Designing a nanobody against nucleoside 2-deoxyribosyltransferase

The target is a nucleoside 2-deoxyribosyltransferase from the bacterial candidate phyla. The site of interest combines helical surfaces with neighbouring loops.

Target sequence: MPTIAICSSADFYEQVNEIADQLTELGYTPIVPHTAKVMKESGDYEVSHYKTWFDNADNYNKKAELMTKHFKEIEKSDSILVVNEAKHGIPNYIGPNVLMEMAIAFYLGKPIYILNELPENSAFEEELKGFMPTVLGGQLEAIQ

Starting nanobody (VHH) sequence: EVQLVESGGGLVQAGGSLRLSCVASGIDISNDILAWYRQPPGNERDWVATIGTGSADYADSVKGRFTVSRDNAKNTLYLQMNSLEPEDTATYYCWDIDHIIWGQGTLVTVSS

Co-folded model of the target and the binder:
């Protein structure tokens, strides 16, 4: 079964868990971020309840650990899926963490799927276009 | 066996205090993000507090009354509950976010 690592802002993790179920039905093995699995178990999708590293610089070791874990998941996957929903009125949002994950997938030669259109007027527009992602137009069935 | 065991619940009058403990066995919780949740009778589980390695955050309904802390030498998470109100009546659960493990819960009943 092809593996797909899901890359997303934590704000979309409820949608990510739903998308993971849909990918499984389509015959893929989705790899979801750790915190998305935690939120599914708790039923609590409030991102601020899970982030403690911003209060003290010494707490960034946990952030680095989570980043490293997810980069290794991408390395072991067949492809990535970027879930880019609206965040605070910004459509198709892609933040810096997801940009870094796309860069890793790009360097490793892994197909990059993006659920919705590329964000317009992004500070990362040139980088996002340079990754040459496959835009799914909201349709998971378009993954090859 | 990996488990979290809560204790310290009981019946207390409004305005009283309790200290809950959550002892971990089979895992080391020293670097884990830990949380307290509570489930009032007949209701959904509510978030109470989250503690990282050095800092904590609280639900608005408990700020100033509840304090979460940890003792890594005892592999234990604490919840100090002061100025208890009947609305605080719930089963209290500890959670290890890193290992995705719940405790069994301890009942706190606050009488008017």
């Amino acid at each position: 079964m092809p593996t797909i690592a899901i890359c997303s802002s934590a704000d979309f993790y409820e949608q990510v868990n739903e998308i993971a179920d849909q990918l499984t039905e389509l015959g893929y093995t989705p790899i979801v971020p750790h915190t998305a699995k935690v939120m599914k178990e708790s039923g609590d999708y409030e991102v601020s309840h899970y982030k403690t590293w911003f209060d003290n610089a010494d707490n960034y070791n946990k952030k680095a650990e989570l980043m490293t874990k997810h980069f290794k998941e991408i390395e072991k996957s067949d492809s990535i899926l970027v879930v880019n929903e609206a965040k605070h009125g910004i459509p198709n949002y892609i933040g810096p963490n997801v940009l870094m994950e796309m860069a890793i997938a790009f360097y490793l030669g892994k197909p990059i799927y993006i659920l919705n259109e590329l964000p317009e007027n992004s500070a990362f527009e040139e980088e996002l276009k340079g990754f040459m992602p496959t835009v799914l137009g909201g349709q998971l069935e378009a993954i090859q | 066996e990996v488990q979290l065991v809560e204790s310290g619940g009981g019946l207390v009058q409004a305005g009283g205090s309790l200290r809950l403990s959550c002892v971990a066995s089979g895992i080391d919780i020293s670097n884990d993000i830990l949380a307290w949740y509570r489930q009032p009778p007949g209701n959904e589980r509510d978030w109470v507090a989250t503690i990282g390695t050095g800092s904590a955050d609280y639900a608005d309904s408990v700020k100033g009354r509840f304090t979460v802390s940890r003792d890594n030498a005892k592999n234990t998470l604490y919840l100090q509950m002061n100025s208890l109100e009947p609305e605080d009546t719930a089963t209290y659960y500890c959670w290890d976010i890193d290992h995705i493990i719940w405790g069994q819960g301890t009942l706190v009943t606050v009488s008017s």

All structures and effects on binding here are computed predictions, not measurements. Numbering is sequential along each chain, without an antibody scheme, and residues belong to the binder unless marked as the target's.

At the start, CDR3 residues W95, I97 and I100 cover the helical stretch from target H34 to S42. CDR1 meets target K62, which also forms a salt bridge with D98 in CDR3. CDR2 hydrogen-bonds to target H49 and N59, while the framework touches target S42, D44 and H49. Each trial alters the best design so far, called the template, which changes only when a variant improves on it.

1. Is the I51F, S55G, I100W version predicted to bind better than the template? No, it is far poorer. In the template, I100 lies against target H34, K37, V38 and E41, whereas I51 and S55 in CDR2 make little or no contact. Tryptophan may be too bulky for that patch, but the variant cannot be placed reliably, so the cause is uncertain.

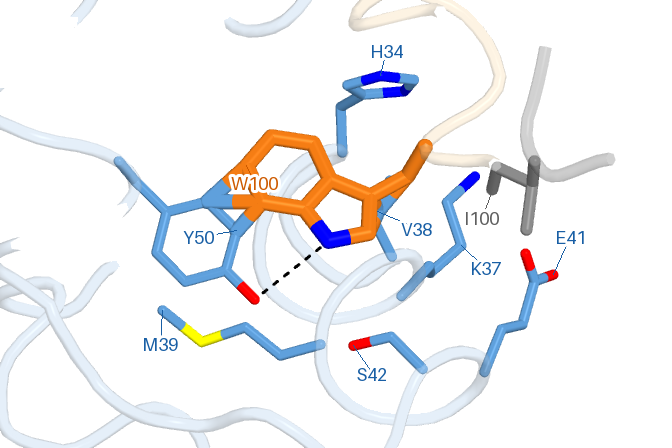
I100W, with the old side chain in gray, the new one in orange, and target residues including H34, K37, V38 and E41 in blue. In every panel, a dashed line is a polar contact in that particular model; a bond that most other predictions lack is treated as absent in the text.

2. Is modelled binding preserved with I33V and D98N? No, it is reduced. Both original residues engage target K62. Valine shortens the nonpolar side chain and asparagine removes the charge, but without a dependable model of the complex, neither can be singled out.

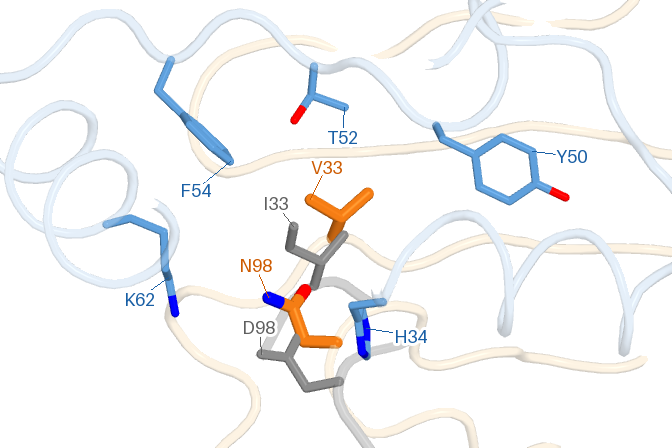
D98N and I33V with target H34, Y50, T52 and K62.

3. After I33Q, T50V and W95M, does predicted binding go down? No, it goes up, and all three substitutions enter the template. Q33 keeps the contact with target K62, adds target T52 and hydrogen-bonds to the backbone of target Y50. V50 trades a hydrogen bond to the target H49 backbone for packing against target T52. M95 retains target V38 but loses target E41 and S42. Glutamine's reach and polar tip may suit the available backbone, though its contribution is not isolated.

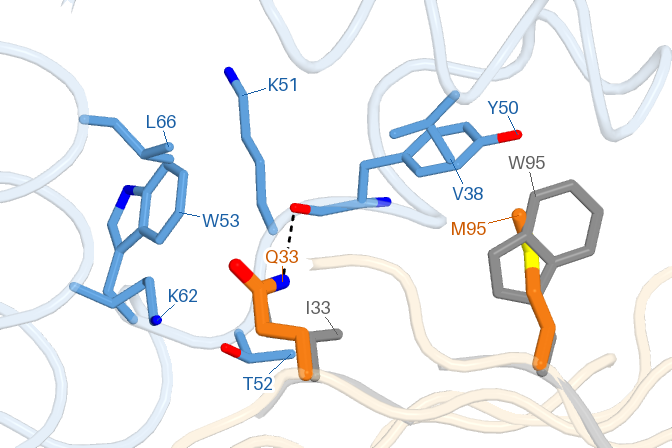
I33Q and W95M with target V38, Y50, T52 and K62.

4. Are Q33L and S55K expected to enhance or reduce affinity? They are expected to reduce it. L33 rests on target W53 and cannot make glutamine's side-chain hydrogen bond. K55 only grazes the loop, where serine bonds to the target T52 backbone and target N59. N31 also loses its bond to target K62, so missing polar contacts are a plausible cause.

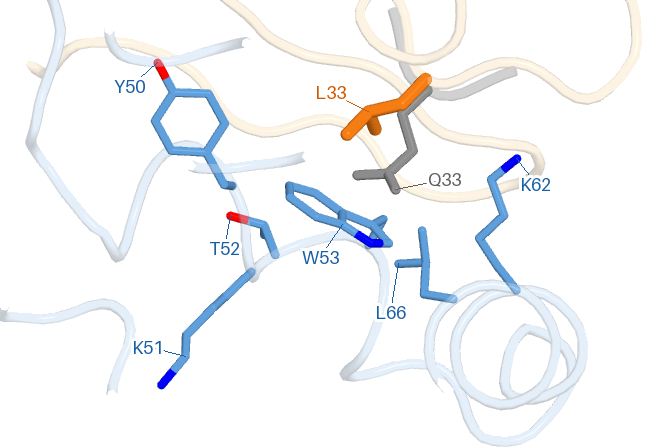
Q33L with target Y50, T52, W53 and K62.

5. Would D98L and I100L make binding worse or better? Far worse, by prediction. L98 gains a backbone hydrogen bond to target H34 but gives up the salt bridge to target K62. L100 loses target H34, and Q33 stops packing on target T52 and K62. Since leucine and isoleucine are equal in size, branching may matter at position 100.

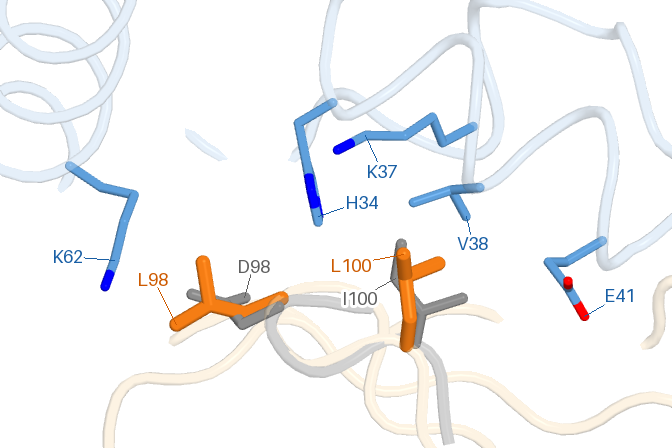
I100L and D98L with target H34, K37, V38, E41 and K62.

6. Is A56E with I100D a gain, a loss or neutral? It is a large predicted loss. A56 in CDR2 sits at the edge of target D55, and I100 touches target V38 and E41. The new carboxylates could repel those acidic residues and spoil nonpolar packing, although no reliable bound arrangement emerges to confirm this.

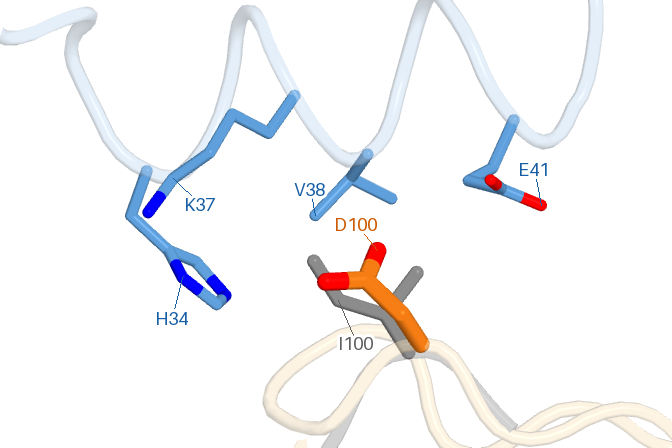
I100D, laid onto the earlier design's pose, with target H34, K37, V38 and E41.

7. Does the S55T, D98Q version outperform the template? No, they are predicted to be on par. T55 exchanges serine's hydrogen bonds for contact with target D55. Q98 loses the salt bridge but gains a backbone bond to target H34 and removes a negative charge near target E65. These effects may cancel, and the salt bridge appears dispensable here.

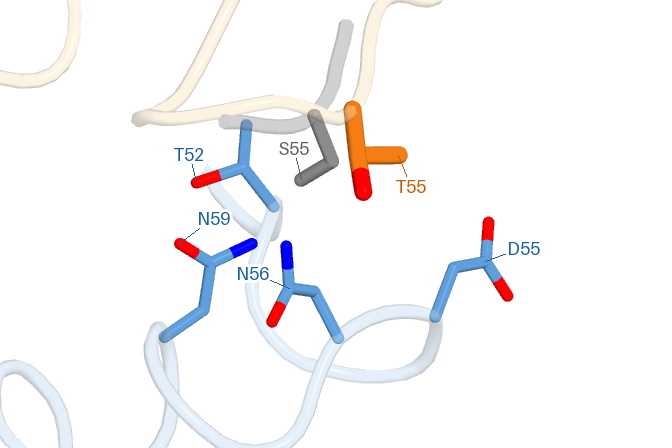
S55T with target T52, D55, N56 and N59.

8. Does computed binding hold up with T53G and D57N? Yes, it is essentially preserved. Glycine drops the hydrogen bond from T53 to target N59, while position 57 only brushes target S48 before and after. Neither CDR2 side chain seems critical.

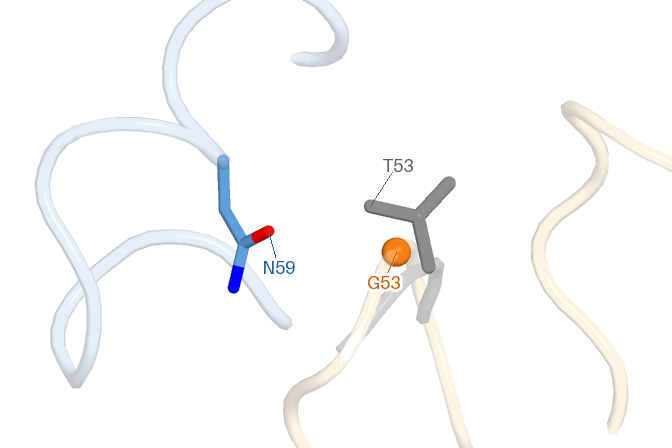
T53G with target N59.

9. Do V50T and T53D lower predicted binding? No, it stays level. Threonine, shaped much like valine, keeps the packing on target T52 and restores the bond to the target H49 backbone. D53 loses the bond to target N59, again suggesting that this bond is optional.

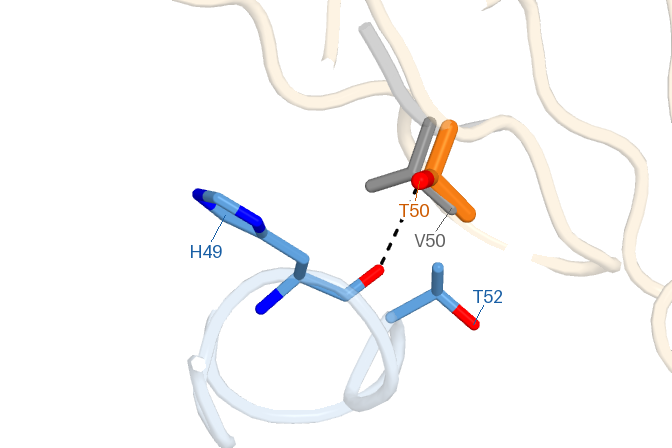
V50T with target H49 and T52.

10. Should G52L and A56V raise or lower affinity? They are expected to lower it sharply. The small CDR2 residues G52 and A56 lie just within reach of target T52 and D55, respectively. Larger ones might crowd the interface or reshape CDR2, but the variant's placement is too uncertain to tell.

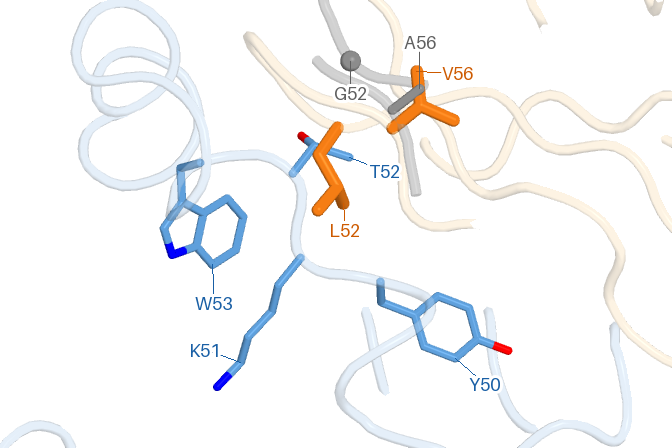
G52L and A56V, laid onto the earlier design's pose, with target Y50, K51, T52 and W53.

11. Would V50L and I97P help or hurt? They are predicted to hurt binding. L50 adds contact with target Y50, and P97 keeps isoleucine's contacts with target H34 and V38. The losses lie in CDR1, where N31 and Q33 no longer bond to target K62 and Y50, respectively. Added bulk or a stiffer CDR3 may shift how the nanobody sits.

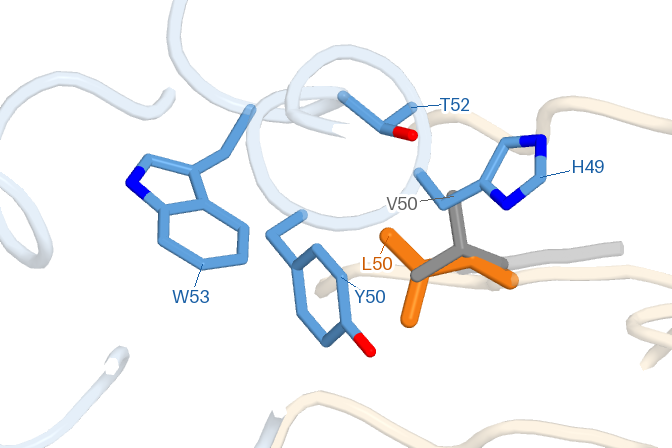
V50L with target H49, Y50, T52 and W53.

12. Do S55N and I100P count as gain, loss or neutral? They count as a predicted loss. N55 keeps the bond to target N59 but not the one to target T52. P100 holds only target V38, giving up target H34, K37 and E41, and Q33 loses its bond to target Y50. Reduced coverage of the helix is a likely contributor.

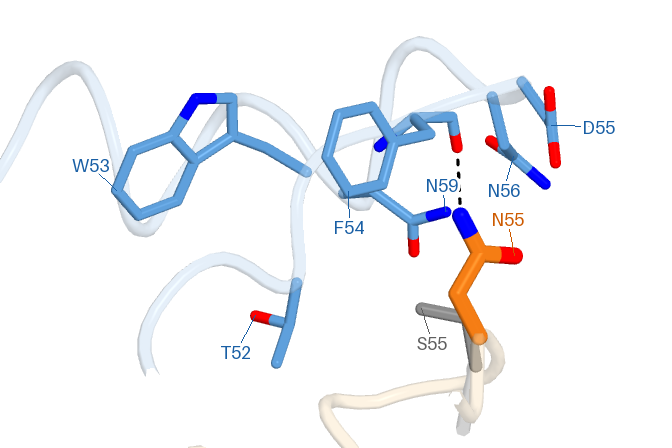
S55N with target T52, F54, D55 and N59.

13. Is the S55N, I97M version a better binder in the model? Yes, and both substitutions join the template. N55 now bonds to the backbone of target F54, in place of serine's bonds, and packs against target F54 and N59. M97 keeps target H34 and V38 and also reaches target Y50, while M95 extends to target E41 and S42. Flexible methionine may fit this surface well. S55N appears in both a loss and a gain, so its partner seems to matter.

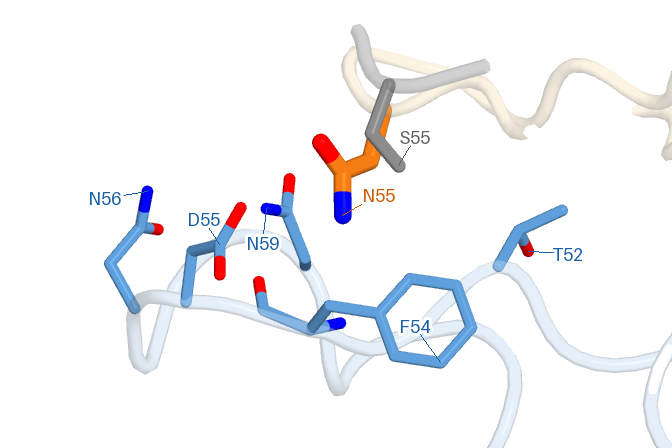
S55N with target T52, F54, N56 and N59.

14. Is predicted binding maintained with G52Y and I100V? No, it falls. Y52 engages target T52, N59 and K62 far more than glycine does, but N31 and Q33 lose target K62. The shorter V100 loses target H34 and K37. The new contacts apparently do not repay those lost.

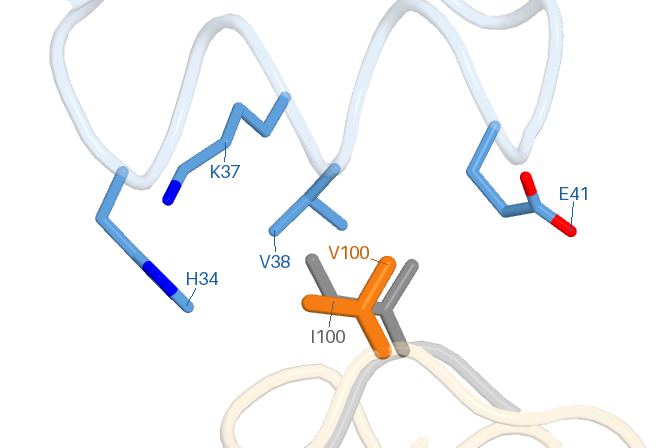
I100V with target H34, K37, V38 and E41.

15. After Q33I, V50T and N55S, does modelled binding drop? No, it stays level. I33 packs on target W53 and K62 without glutamine's hydrogen bonds. T50 regains the target H49 backbone, and S55 bonds to target T52 instead of F54. This variant differs from the start only by W95M and I97M, which suggests that the methionines together can supply much of the progress so far.

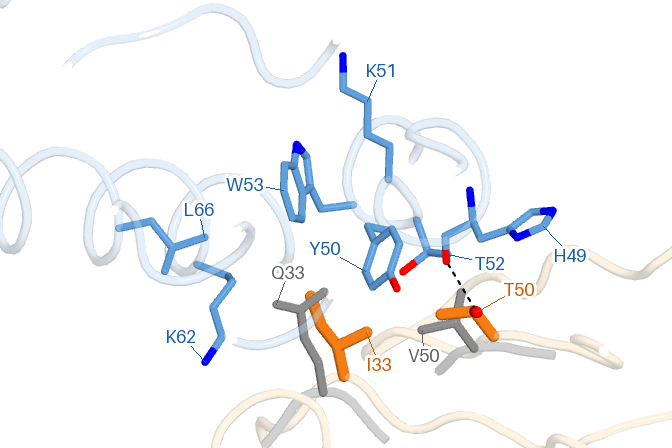
Q33I and V50T with target H49, Y50, T52, W53 and K62.

16. Are G54Q and N55Y expected to strengthen or weaken binding? They are expected to strengthen it, and both are kept. Where glycine barely reaches target N59, Q54 hydrogen-bonds to target N56. Y55 gives up the bond to the target F54 backbone and lies against target T52, F54 and D55. A longer polar side chain and a broad ring may cover this loop better, though their effects cannot be separated.

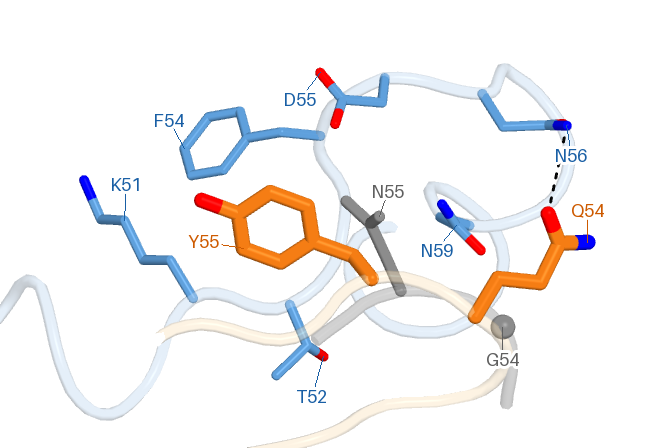
N55Y and G54Q with target T52, F54, D55 and N56.

The best design comes from trial 16 and is predicted to bind far better than the start, with a confidently modelled interface. It carries I33Q, T50V, G54Q, S55Y, W95M and I97M.

Final sequence: EVQLVESGGGLVQAGGSLRLSCVASGIDISNDQLAWYRQPPGNERDWVAVIGTQYADYADSVKGRFTVSRDNAKNTLYLQMNSLEPEDTATYYCMDMDHIIWGQGTLVTVSS

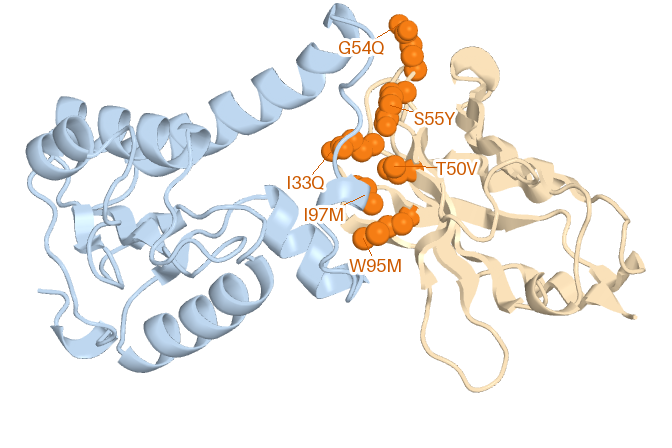
The final complex, with the target in pale blue, the binder in pale orange and side chains that differ from the start as orange spheres.

Against this target, the predictions favor nonpolar CDR3 side chains around target V38: methionine at 95 and 97, and isoleucine at 100. On the loop from target T52 to N56, they favor glutamine at 54 paired with tyrosine at 55. Position 33 accepts glutamine or isoleucine against target K62, and position 50 accepts compact valine or threonine. The N31 backbone and framework residues Y37, W47 and W102 complete the interface, while the D98 salt bridge and the side chains at 53 and 57 appear replaceable.

The predictions disfavor replacing I100, enlarging G52 or A56, putting proline in CDR3, and changes that pull CDR1 off target K62. Because every trial combines substitutions, these cautions reflect recurring patterns rather than isolated effects.